The target was a CHORD domain-containing protein from Hexapoda.

Target sequence: MPTMVVCYNRGCGQSFDPQNNNEDCVHHPGVPFFHDAYKGWSCCNKKSVDFTEFLNIKGCTRGLHSNEKPPEPEKRKEDSSLTEDARLRQR

Starting nanobody, numbered sequentially along the chain, as is the target: QVQLVESGGGLVQPGGSLRLSCAASGFTISNANLAWFRQAPGKEREGVSWLLPLLGLITYVDSVKDRFTISRHNANNTVYLQMNMLKPEDTAIYYCAAGLYYYSGGNRDAILYWGQGTQVTVSS

In silico complex, binder last:
């Protein structure tokens, strides 16, 4: 029986068999952003003010599925306060 | 059948706190796209907070940032909104929402499900 796992490529989320992977994954290689009521993707120019429409923005890249969770947008160090402050100022 | 039931609303004085609960049934919240919305009298419904586990995203509308916290307890399939430092302008009906994906023919569509809402009133 195939062992189905979750694809962690952003915007995909499908289940796939890692022993029978293919280039069916339509995803976003960038990160999501919520800014000034817009919800969108950093990798393409697609965005919406509507939450449901954001959820339905199709991936801009096609490739293999991945069960590896992406790293957090910023890898935390012991002193993460400085890094967090810089990220918050980008809002 | 998907169902969301909010509770925990009520009357509170300015500066007070409330914790809203949203019990989900018919789906598991672990990987669901979760949100809280609110609608004040005479205004359009607006998003308040979002928790998107598969995207690693937790965020808030600016007006509630640092006062509200979205969270969840996966084992009891419940989403929460902790509301602190409440202001009269937070008065609204608060709605829990869940975005679920449905796959067909290589396509994916999100459907957003809503609870019936719970009233929060912040007044002296």
């Amino acid at each position: 029986m195939p062992t189905m796992v979750v694809c962690y490529n952003r915007g995909c989320g499908q289940s796939f068999d890692p022993q029978n992977n293919n280039e069916d994954c339509v995803h976003h290689p960038g990160v999501p952003f919520f800014h000034d009521a817009y919800k969108g993707w950093s990798c393409c120019n697609k965005k919406s003010v509507d939450f449901t429409e954001f959820l339905n923005i199709k991936g801009c890249t096609r490739g293999l599925h991945s069960n590896e969770k992406p790293p957090e947008p910023e890898k935390r160090k012991e002193d993460s306060s400085l890094t967090e402050d810089a990220r918050l100022r980008q809002r | 059948q998907v169902q969301l039931v909010e509770s925990g609303g009520g009357l509170v004085q300015p500066g007070g706190s409330l914790r809203l609960s949203c019990a989900a049934s018919g789906f598991t919240i672990s990987n669901a796209n979760l949100a809280w919305f609110r609608q004040a009298p005479g205004k359009e419904r607006e998003g308040v907070s979002w928790l998107l586990p598969l995207l690693g995203l937790i965020t808030y509308v600016d007006s509630v940032k640092d006062r509200f916290t979205i969270s969840r307890h996966n084992a009891n399939n419940t989403v929460y909104l902790q509301m602190n430092m409440l202001k009269p302008e937070d008065t609204a009906i608060y709605y829990c929402a869940a975005g679920l994906y449905y796959y067909s023919g290589g396509n994916r569509d999100a459907i957003l499900y809503w609870g019936q809402g719970t009233q929060v009133t912040v007044s002296s």

All structures and outcomes described here were computed, and none was measured in the laboratory.

The first candidate carried N33E in CDR1 and scored above the starting design. The binder's N33 had rested against target L55, which the glutamate only grazed. Elsewhere, binder L55 and G106 gained backbone hydrogen bonds to target R10 and Q14, respectively, while binder L55 left target P32 and binder Y101 lost its hydrogen bond to the target L55 backbone. This mixed exchange did not clearly explain the gain. The candidate became the running best.

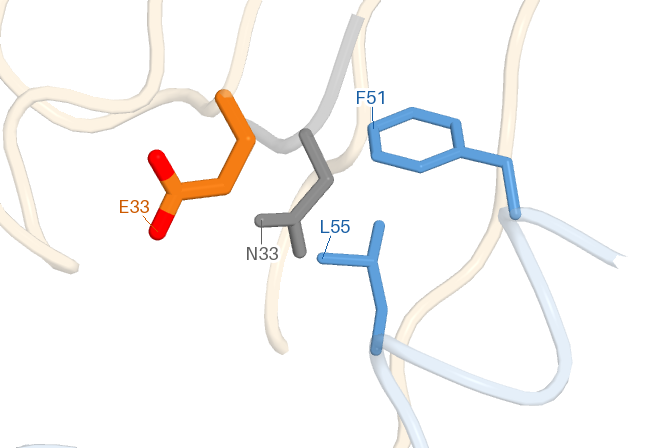
N33E beside target F51 and L55, with the old side chain in gray, the new one in orange and target residues in blue. In every panel, a dashed line is a polar contact in that particular model; a bond that most other predictions lack is treated as absent in the text.

The next candidate added L54F and I58G in CDR2 and G106S in CDR3, and its predicted affinity was far lower. Binder L54 had brushed target R10, I58 had lain against target P73 and E74, and G106 had bonded to target Q14 through its backbone. The candidate could not be placed reliably on the target, and no single mutation could be blamed.

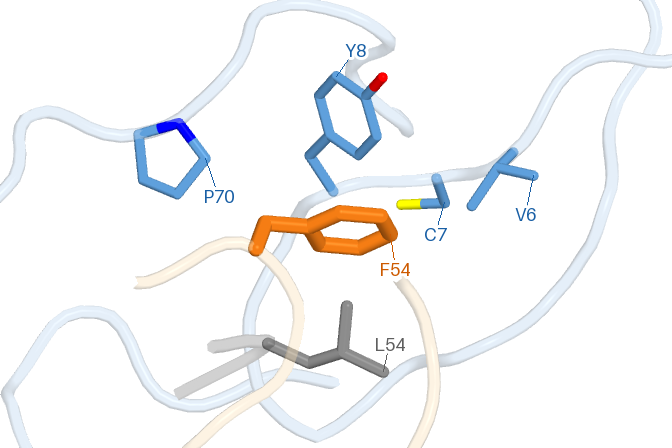
L54F with target V6, C7, Y8 and P70.

Combining L55Q, G56S and R108M gave a large predicted loss. Binder L55 had nestled against target W41 and F54, G56 had lightly touched target R10 and P73, and R108 had met target G11 and hydrogen-bonded to the target L55 backbone. No dependable pose emerged. A polar amide at an aromatic patch and the removal of arginine's hydrogen-bond donors were both plausible costs.

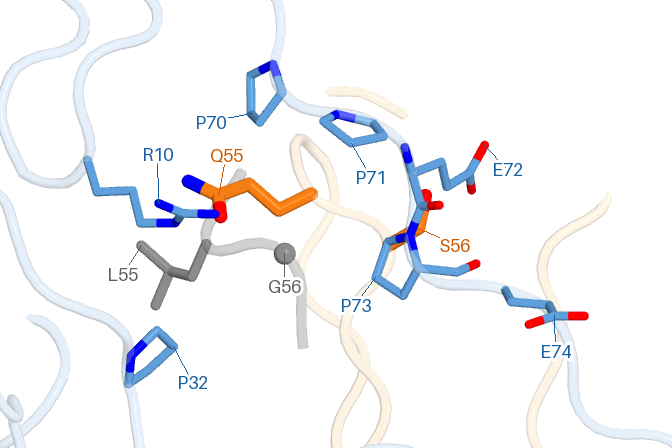
L55Q and G56S overlaid on the earlier pose, near target R10, P32 and P70 to E74.

With L52Y and L57I in CDR2, the nanobody scored far below the running best. Both leucines had contacted target F34, with binder L52 also reaching target F51 and binder L57 reaching target P32. The new binding mode was uncertain, but this hydrophobic surface may have had no room for tyrosine, or for isoleucine's branch near the backbone.

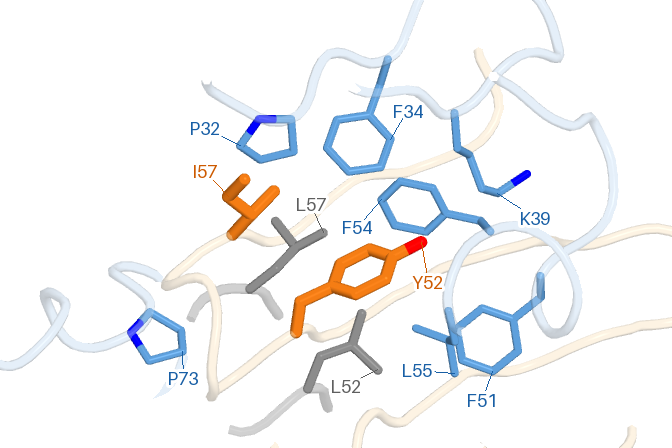
L52Y and L57I among target P32, F34, K39 and F51.

The candidate bearing L57V, Y101I and L112F was a much poorer predicted binder. The original side chains had all made packing contacts: binder L57 with target P32 and F34, Y101 with target L55, and L112 with target F51. Although every replacement was hydrophobic, no convincing complex was found, suggesting that shape mattered at one or more of these positions.

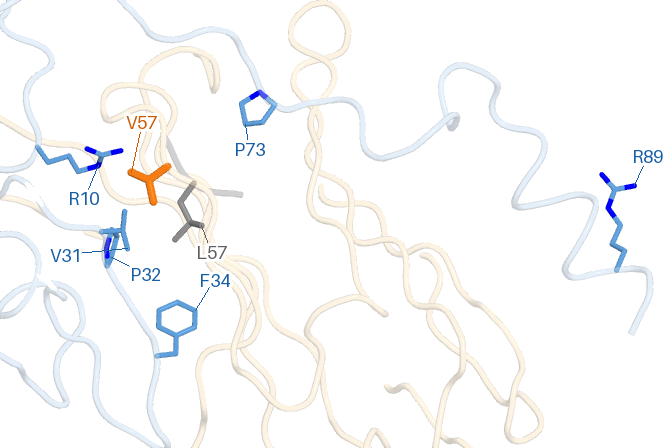
L57V with target R10, V31, P32 and F34.

L55F and T59Y, both in CDR2, were together expected to reduce affinity greatly. Binder F55 kept the leucine's contacts and added packing against target R10 and L55, while Y59 lay on target F34 as the threonine had. The nanobody shifted on the target, however. The contacts alone did not account for the loss, though the larger rings may have forced a less favorable seating.

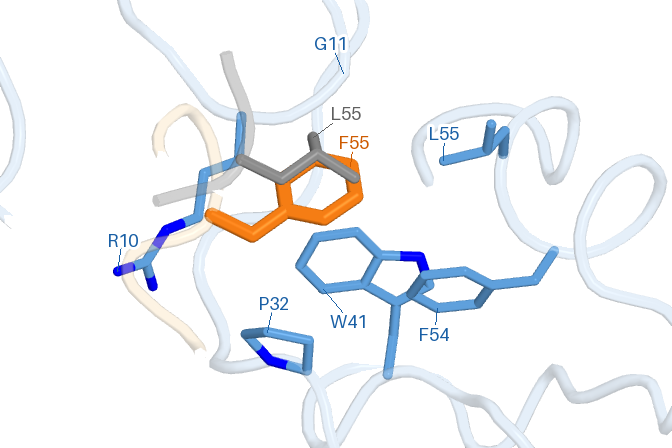
L55F among target R10, W41, F54 and L55.

A candidate with L57F in CDR2 and G105Q and G106R in CDR3 had higher predicted affinity. Binder F57 retained the contacts with target P32 and F34, Q105 found no lasting partner, and R106 traded the backbone bond to target Q14 for a salt bridge with target D24. Binder L55 regained target P32, while L52 lost target F34. An aromatic ring against proline and phenylalanine could have helped, as could the charge pair. All three mutations joined N33E in the running best.

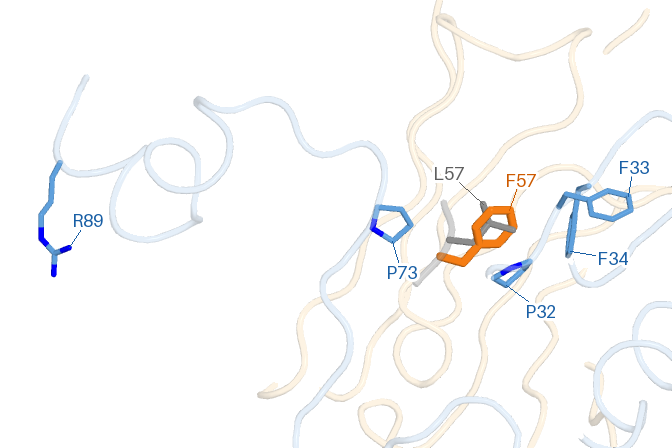
L57F beside target P32, F33 and F34.

On that background, L55V with R108T scored far lower. Binder L55 had fitted among target R10, P32, W41 and F54, and R108 had reached target G11 and the target L55 backbone. Both replacements were shorter and branched near the backbone, so they may have fallen short of these partners, although there was no reliable pose to confirm it.

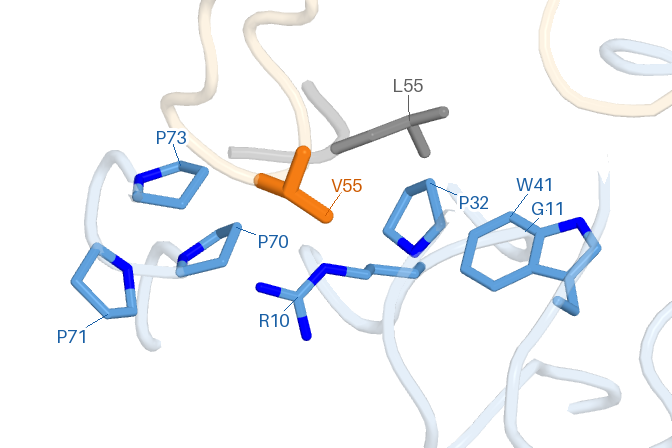
L55V overlaid on the earlier pose, with target R10, G11, P32 and W41.

Y101L, alone in CDR3, produced a large predicted loss. The tyrosine had leaned on target L55, and with leucine the nanobody had no well-defined placement. Hydrophobic character alone was apparently insufficient. The flat ring may have been needed to cover the target leucine or to support the shape of CDR3.

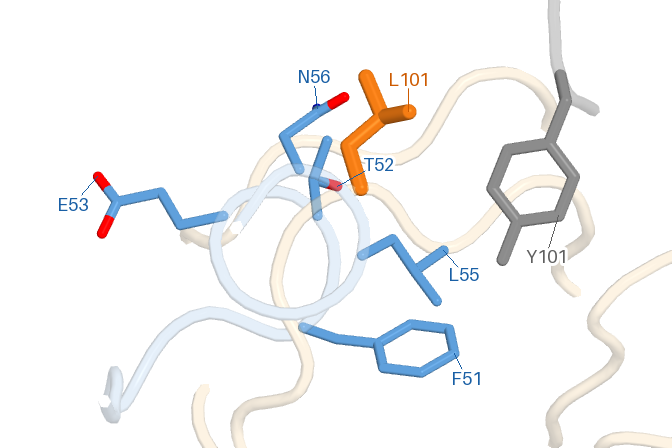
Y101L overlaid on the earlier pose, near target F51, T52, L55 and N56.

Y101E, at the same position, made a much poorer predicted binder than the running best. It put a carboxylate in place of the ring that had met target L55, and the pose was again uncertain. Since both a nonpolar and a charged replacement fared badly, losing the tyrosine was a likelier cause than charge alone.

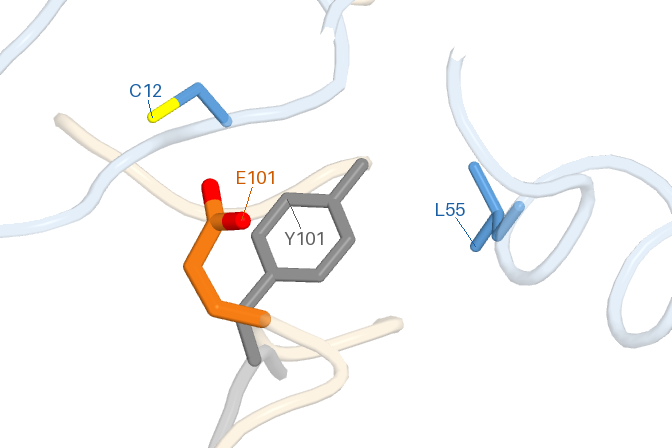
Y101E overlaid on the earlier pose, with target C12 and L55.

G56W in CDR2, paired with Y102H in CDR3, was expected to enhance affinity. Binder G56 had only skimmed target R10, P70, P71 and P73, whereas the tryptophan settled against target Y8, R10, K69 and P70. A broad indole suits such a surface of rings and long side-chain stems. Binder position 102 had no steady contact before or after, and R108 lost its bond to the target L55 backbone. The contacts pointed to W56, though this candidate did not isolate it. Both mutations were carried forward.

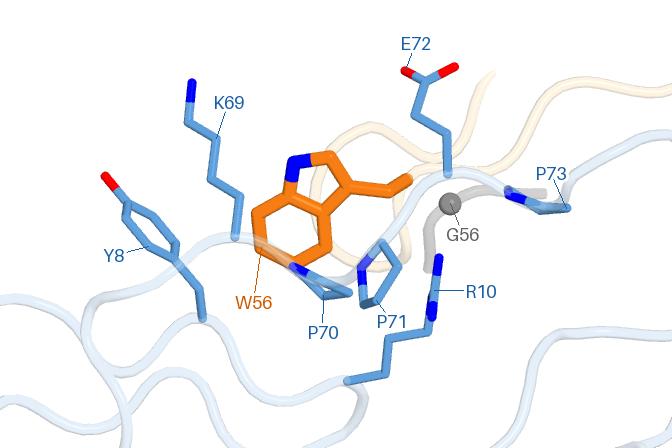
G56W with target Y8, R10, K69 and P70.

When Y103T and L112R were introduced into CDR3, predicted affinity was far lower. Binder T103 lost the tyrosine's contact with target G13. R112 gave up the leucine's packing against target F51 for a salt bridge with target D50 and a hydrogen bond and packing with target T52. The pose moved, separating binder W56 from target R10 and binder R108 from target G11. The new polar contacts seemingly could not repay the lost packing.

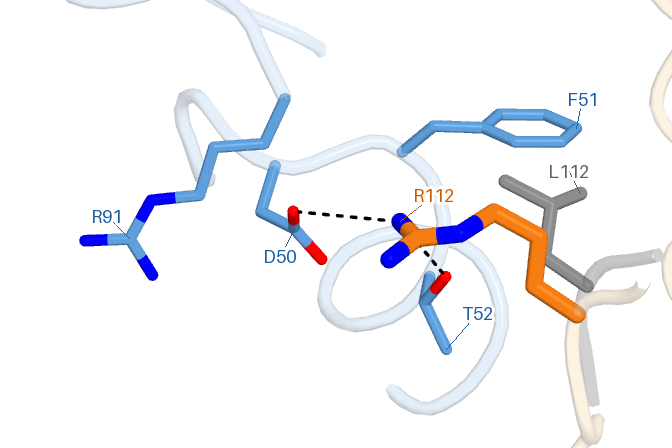
L112R beside target D50, F51 and T52.

The candidate combining W56G with N107T scored below the running best. Restoring glycine left only glancing contacts with target R10 and the nearby prolines. Binder T107 lost the asparagine's hydrogen bond to target K58 and just brushed target Q14, while R108 recovered its bond to the target L55 backbone. Either mutation could have been responsible on this evidence.

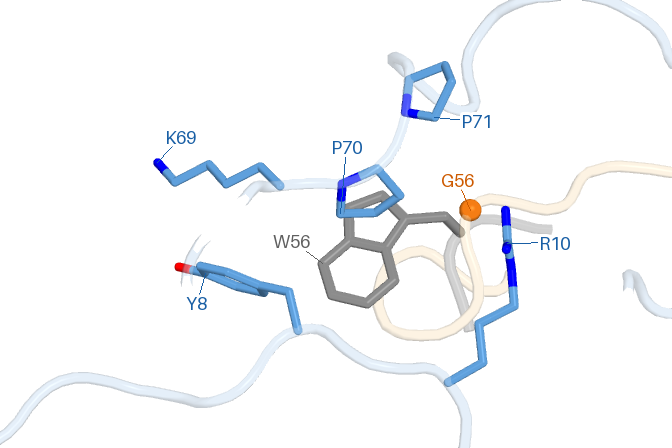
W56G with target Y8, R10, K69 and P70.

N107T by itself left predicted affinity essentially unchanged. The hydrogen bond to target K58 gave way to a backbone bond to target Q14, and binder R72 picked up contacts with target D85, including a salt bridge. The bond to K58 thus appeared replaceable, and the preceding loss was attributable mainly to removing W56. The running best kept N107.

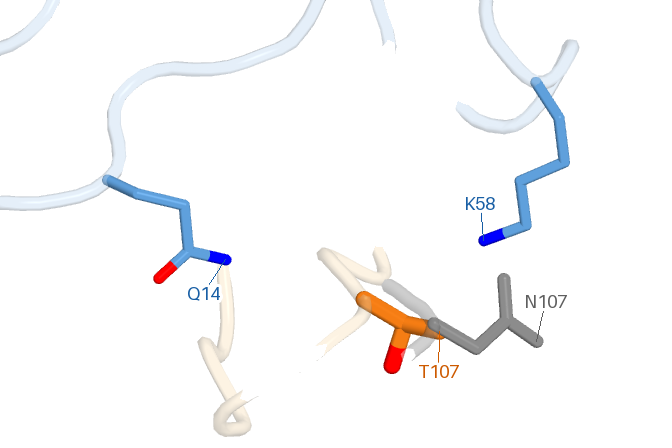
N107T with target Q14 and K58.

Pairing L55I with W56G led to a large predicted loss. Binder I55 preserved the backbone bond to target R10 and the contacts with target P32, W41 and F54, but no longer packed against R10. Binder G56 scarcely reached target P73, and the nanobody changed position. The loss exceeded that of the earlier W56G candidate, suggesting that isoleucine carried a cost of its own.

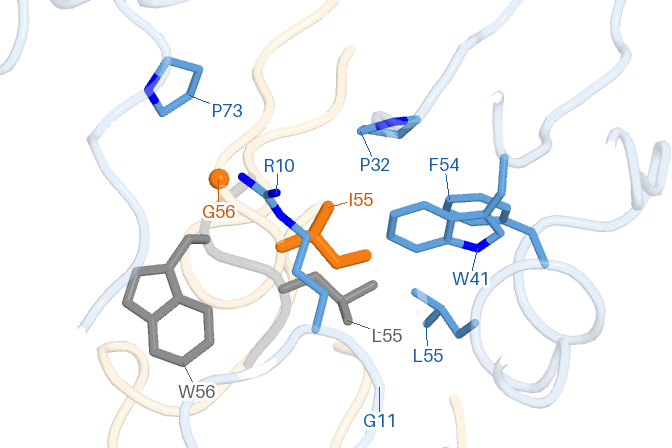
L55I and W56G among target R10, P32, W41, F54 and P73.

The single mutation F57I scored far below the running best. The phenylalanine had spanned target P32 and F34, whereas isoleucine held only P32, in an altered pose. Losing the contact between aromatic rings was a likely cause. The result also agreed with the earlier candidates that had placed isoleucine or valine here alongside other mutations.

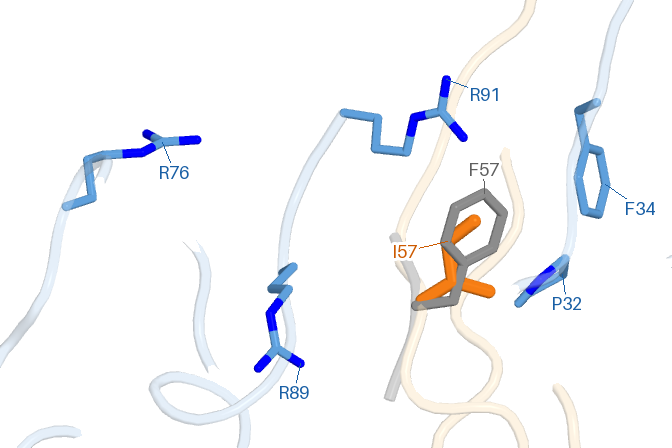
F57I near target P32, F34 and R76.

F57L together with R108Q was expected to reduce affinity sharply. Binder L57 still met target P32 and F34 and added target R91, while binder L52 regained target F34 and binder L55 lost its packing against target R10. Binder R108 had hydrogen-bonded to the backbone of target G11 and C12, but glutamine made only faint contact with target G11 and N56. Those missing bonds offered one explanation, though the ring at position 57 was removed at the same time.

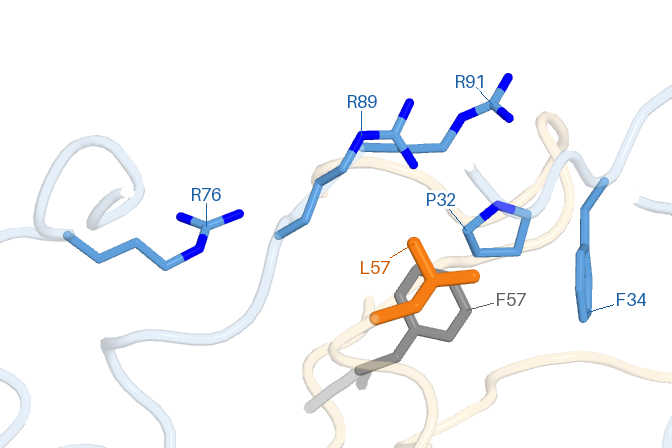
F57L near target P32, F34 and R91.

W50G in CDR2 and A110S in CDR3 together made a much poorer predicted binder. Binder W50 had lain against target F34, K39 and F51, while binder A110 had rested on target L55 and hydrogen-bonded through its backbone to target N56. The candidate's position on the target could not be established. Removing the indole may have left the two target phenylalanines poorly covered, and serine's hydroxyl may have been ill suited to the target leucine, but the two effects could not be separated.

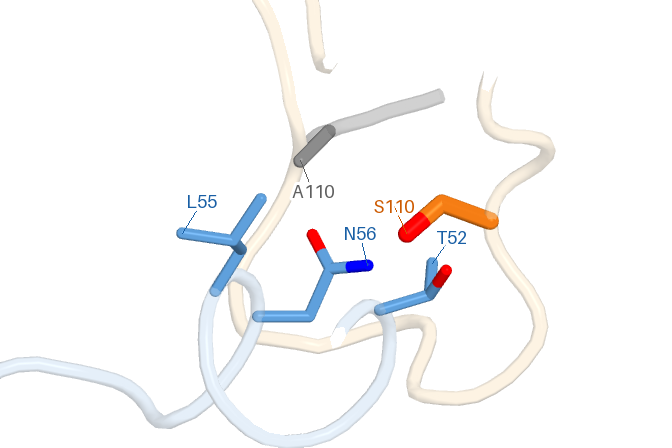
A110S overlaid on the earlier pose, with target T52, L55 and N56.

With R108I alone, predicted affinity was far lower. Isoleucine lost the hydrogen bonds to target G11 and C12 and the packing against G11, merely grazing target N56 as the pose shifted. Arginine's long reach and its ability to donate hydrogen bonds to backbone carbonyls probably suited this target loop, consistent with the losses in candidates carrying methionine, threonine or glutamine here.

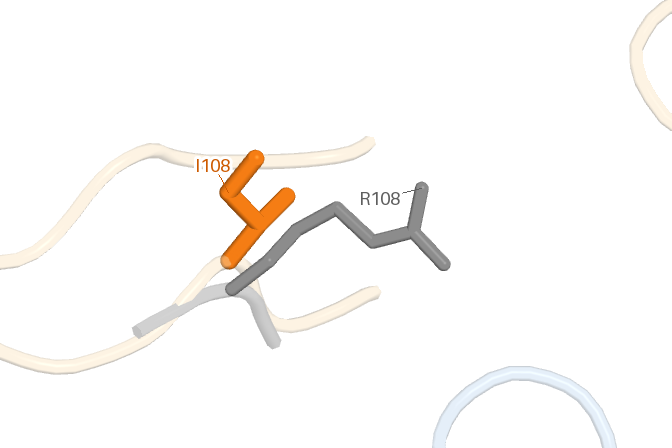
R108I with the earlier binder overlaid on the new pose, and no target residue near enough to draw.

The best design overall carried N33E, G56W, L57F, Y102H, G105Q and G106R. It scored far above the starting nanobody, and its interface was predicted with confidence.

Final sequence: QVQLVESGGGLVQPGGSLRLSCAASGFTISNAELAWFRQAPGKEREGVSWLLPLLWFITYVDSVKDRFTISRHNANNTVYLQMNMLKPEDTAIYYCAAGLYHYSQRNRDAILYWGQGTQVTVSS

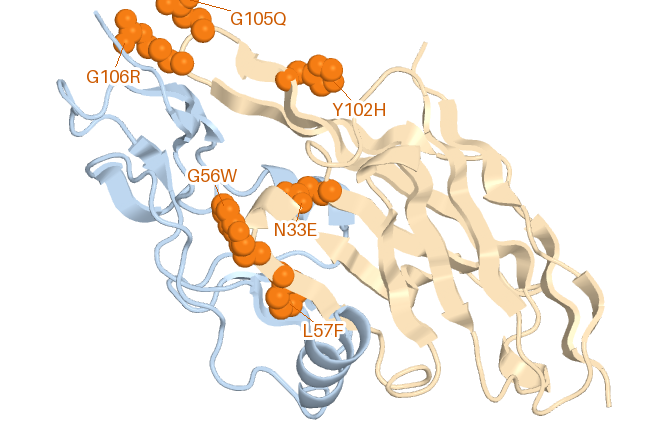
The whole final complex, with the target in pale blue, the binder in pale orange and side chains that differ from the start as orange spheres.

The predictions favored a binder that covered the target's hydrophobic face with closely fitting side chains. In CDR2, that meant leucine at 55 against target R10, P32, W41 and F54, tryptophan at 56 against target Y8, R10, K69 and P70, and phenylalanine at 57 across target P32 and F34. Binder A35, F37, W50, L52 and L112 surrounded target F51, and binder A110 met target L55 and N56, although none of these was tested alone. Glutamate was preferred to asparagine at binder position 33, for unclear reasons. In CDR3, the predictions favored arginine at 108 for the backbone of target G11 and C12, and tyrosine at 101, even though it was not among the final design's main contacts. Binder positions 102, 105, 106 and 107 tolerated change.

The changes to avoid, by these predictions, were removing W56, replacing Y101 or R108, and putting a side chain branched near the backbone at 57. Evidence from combined mutations also argued against replacing binder L55 with a larger, smaller, differently branched or polar residue, and against disturbing the nonpolar side chains around target F51, even in exchange for a salt bridge.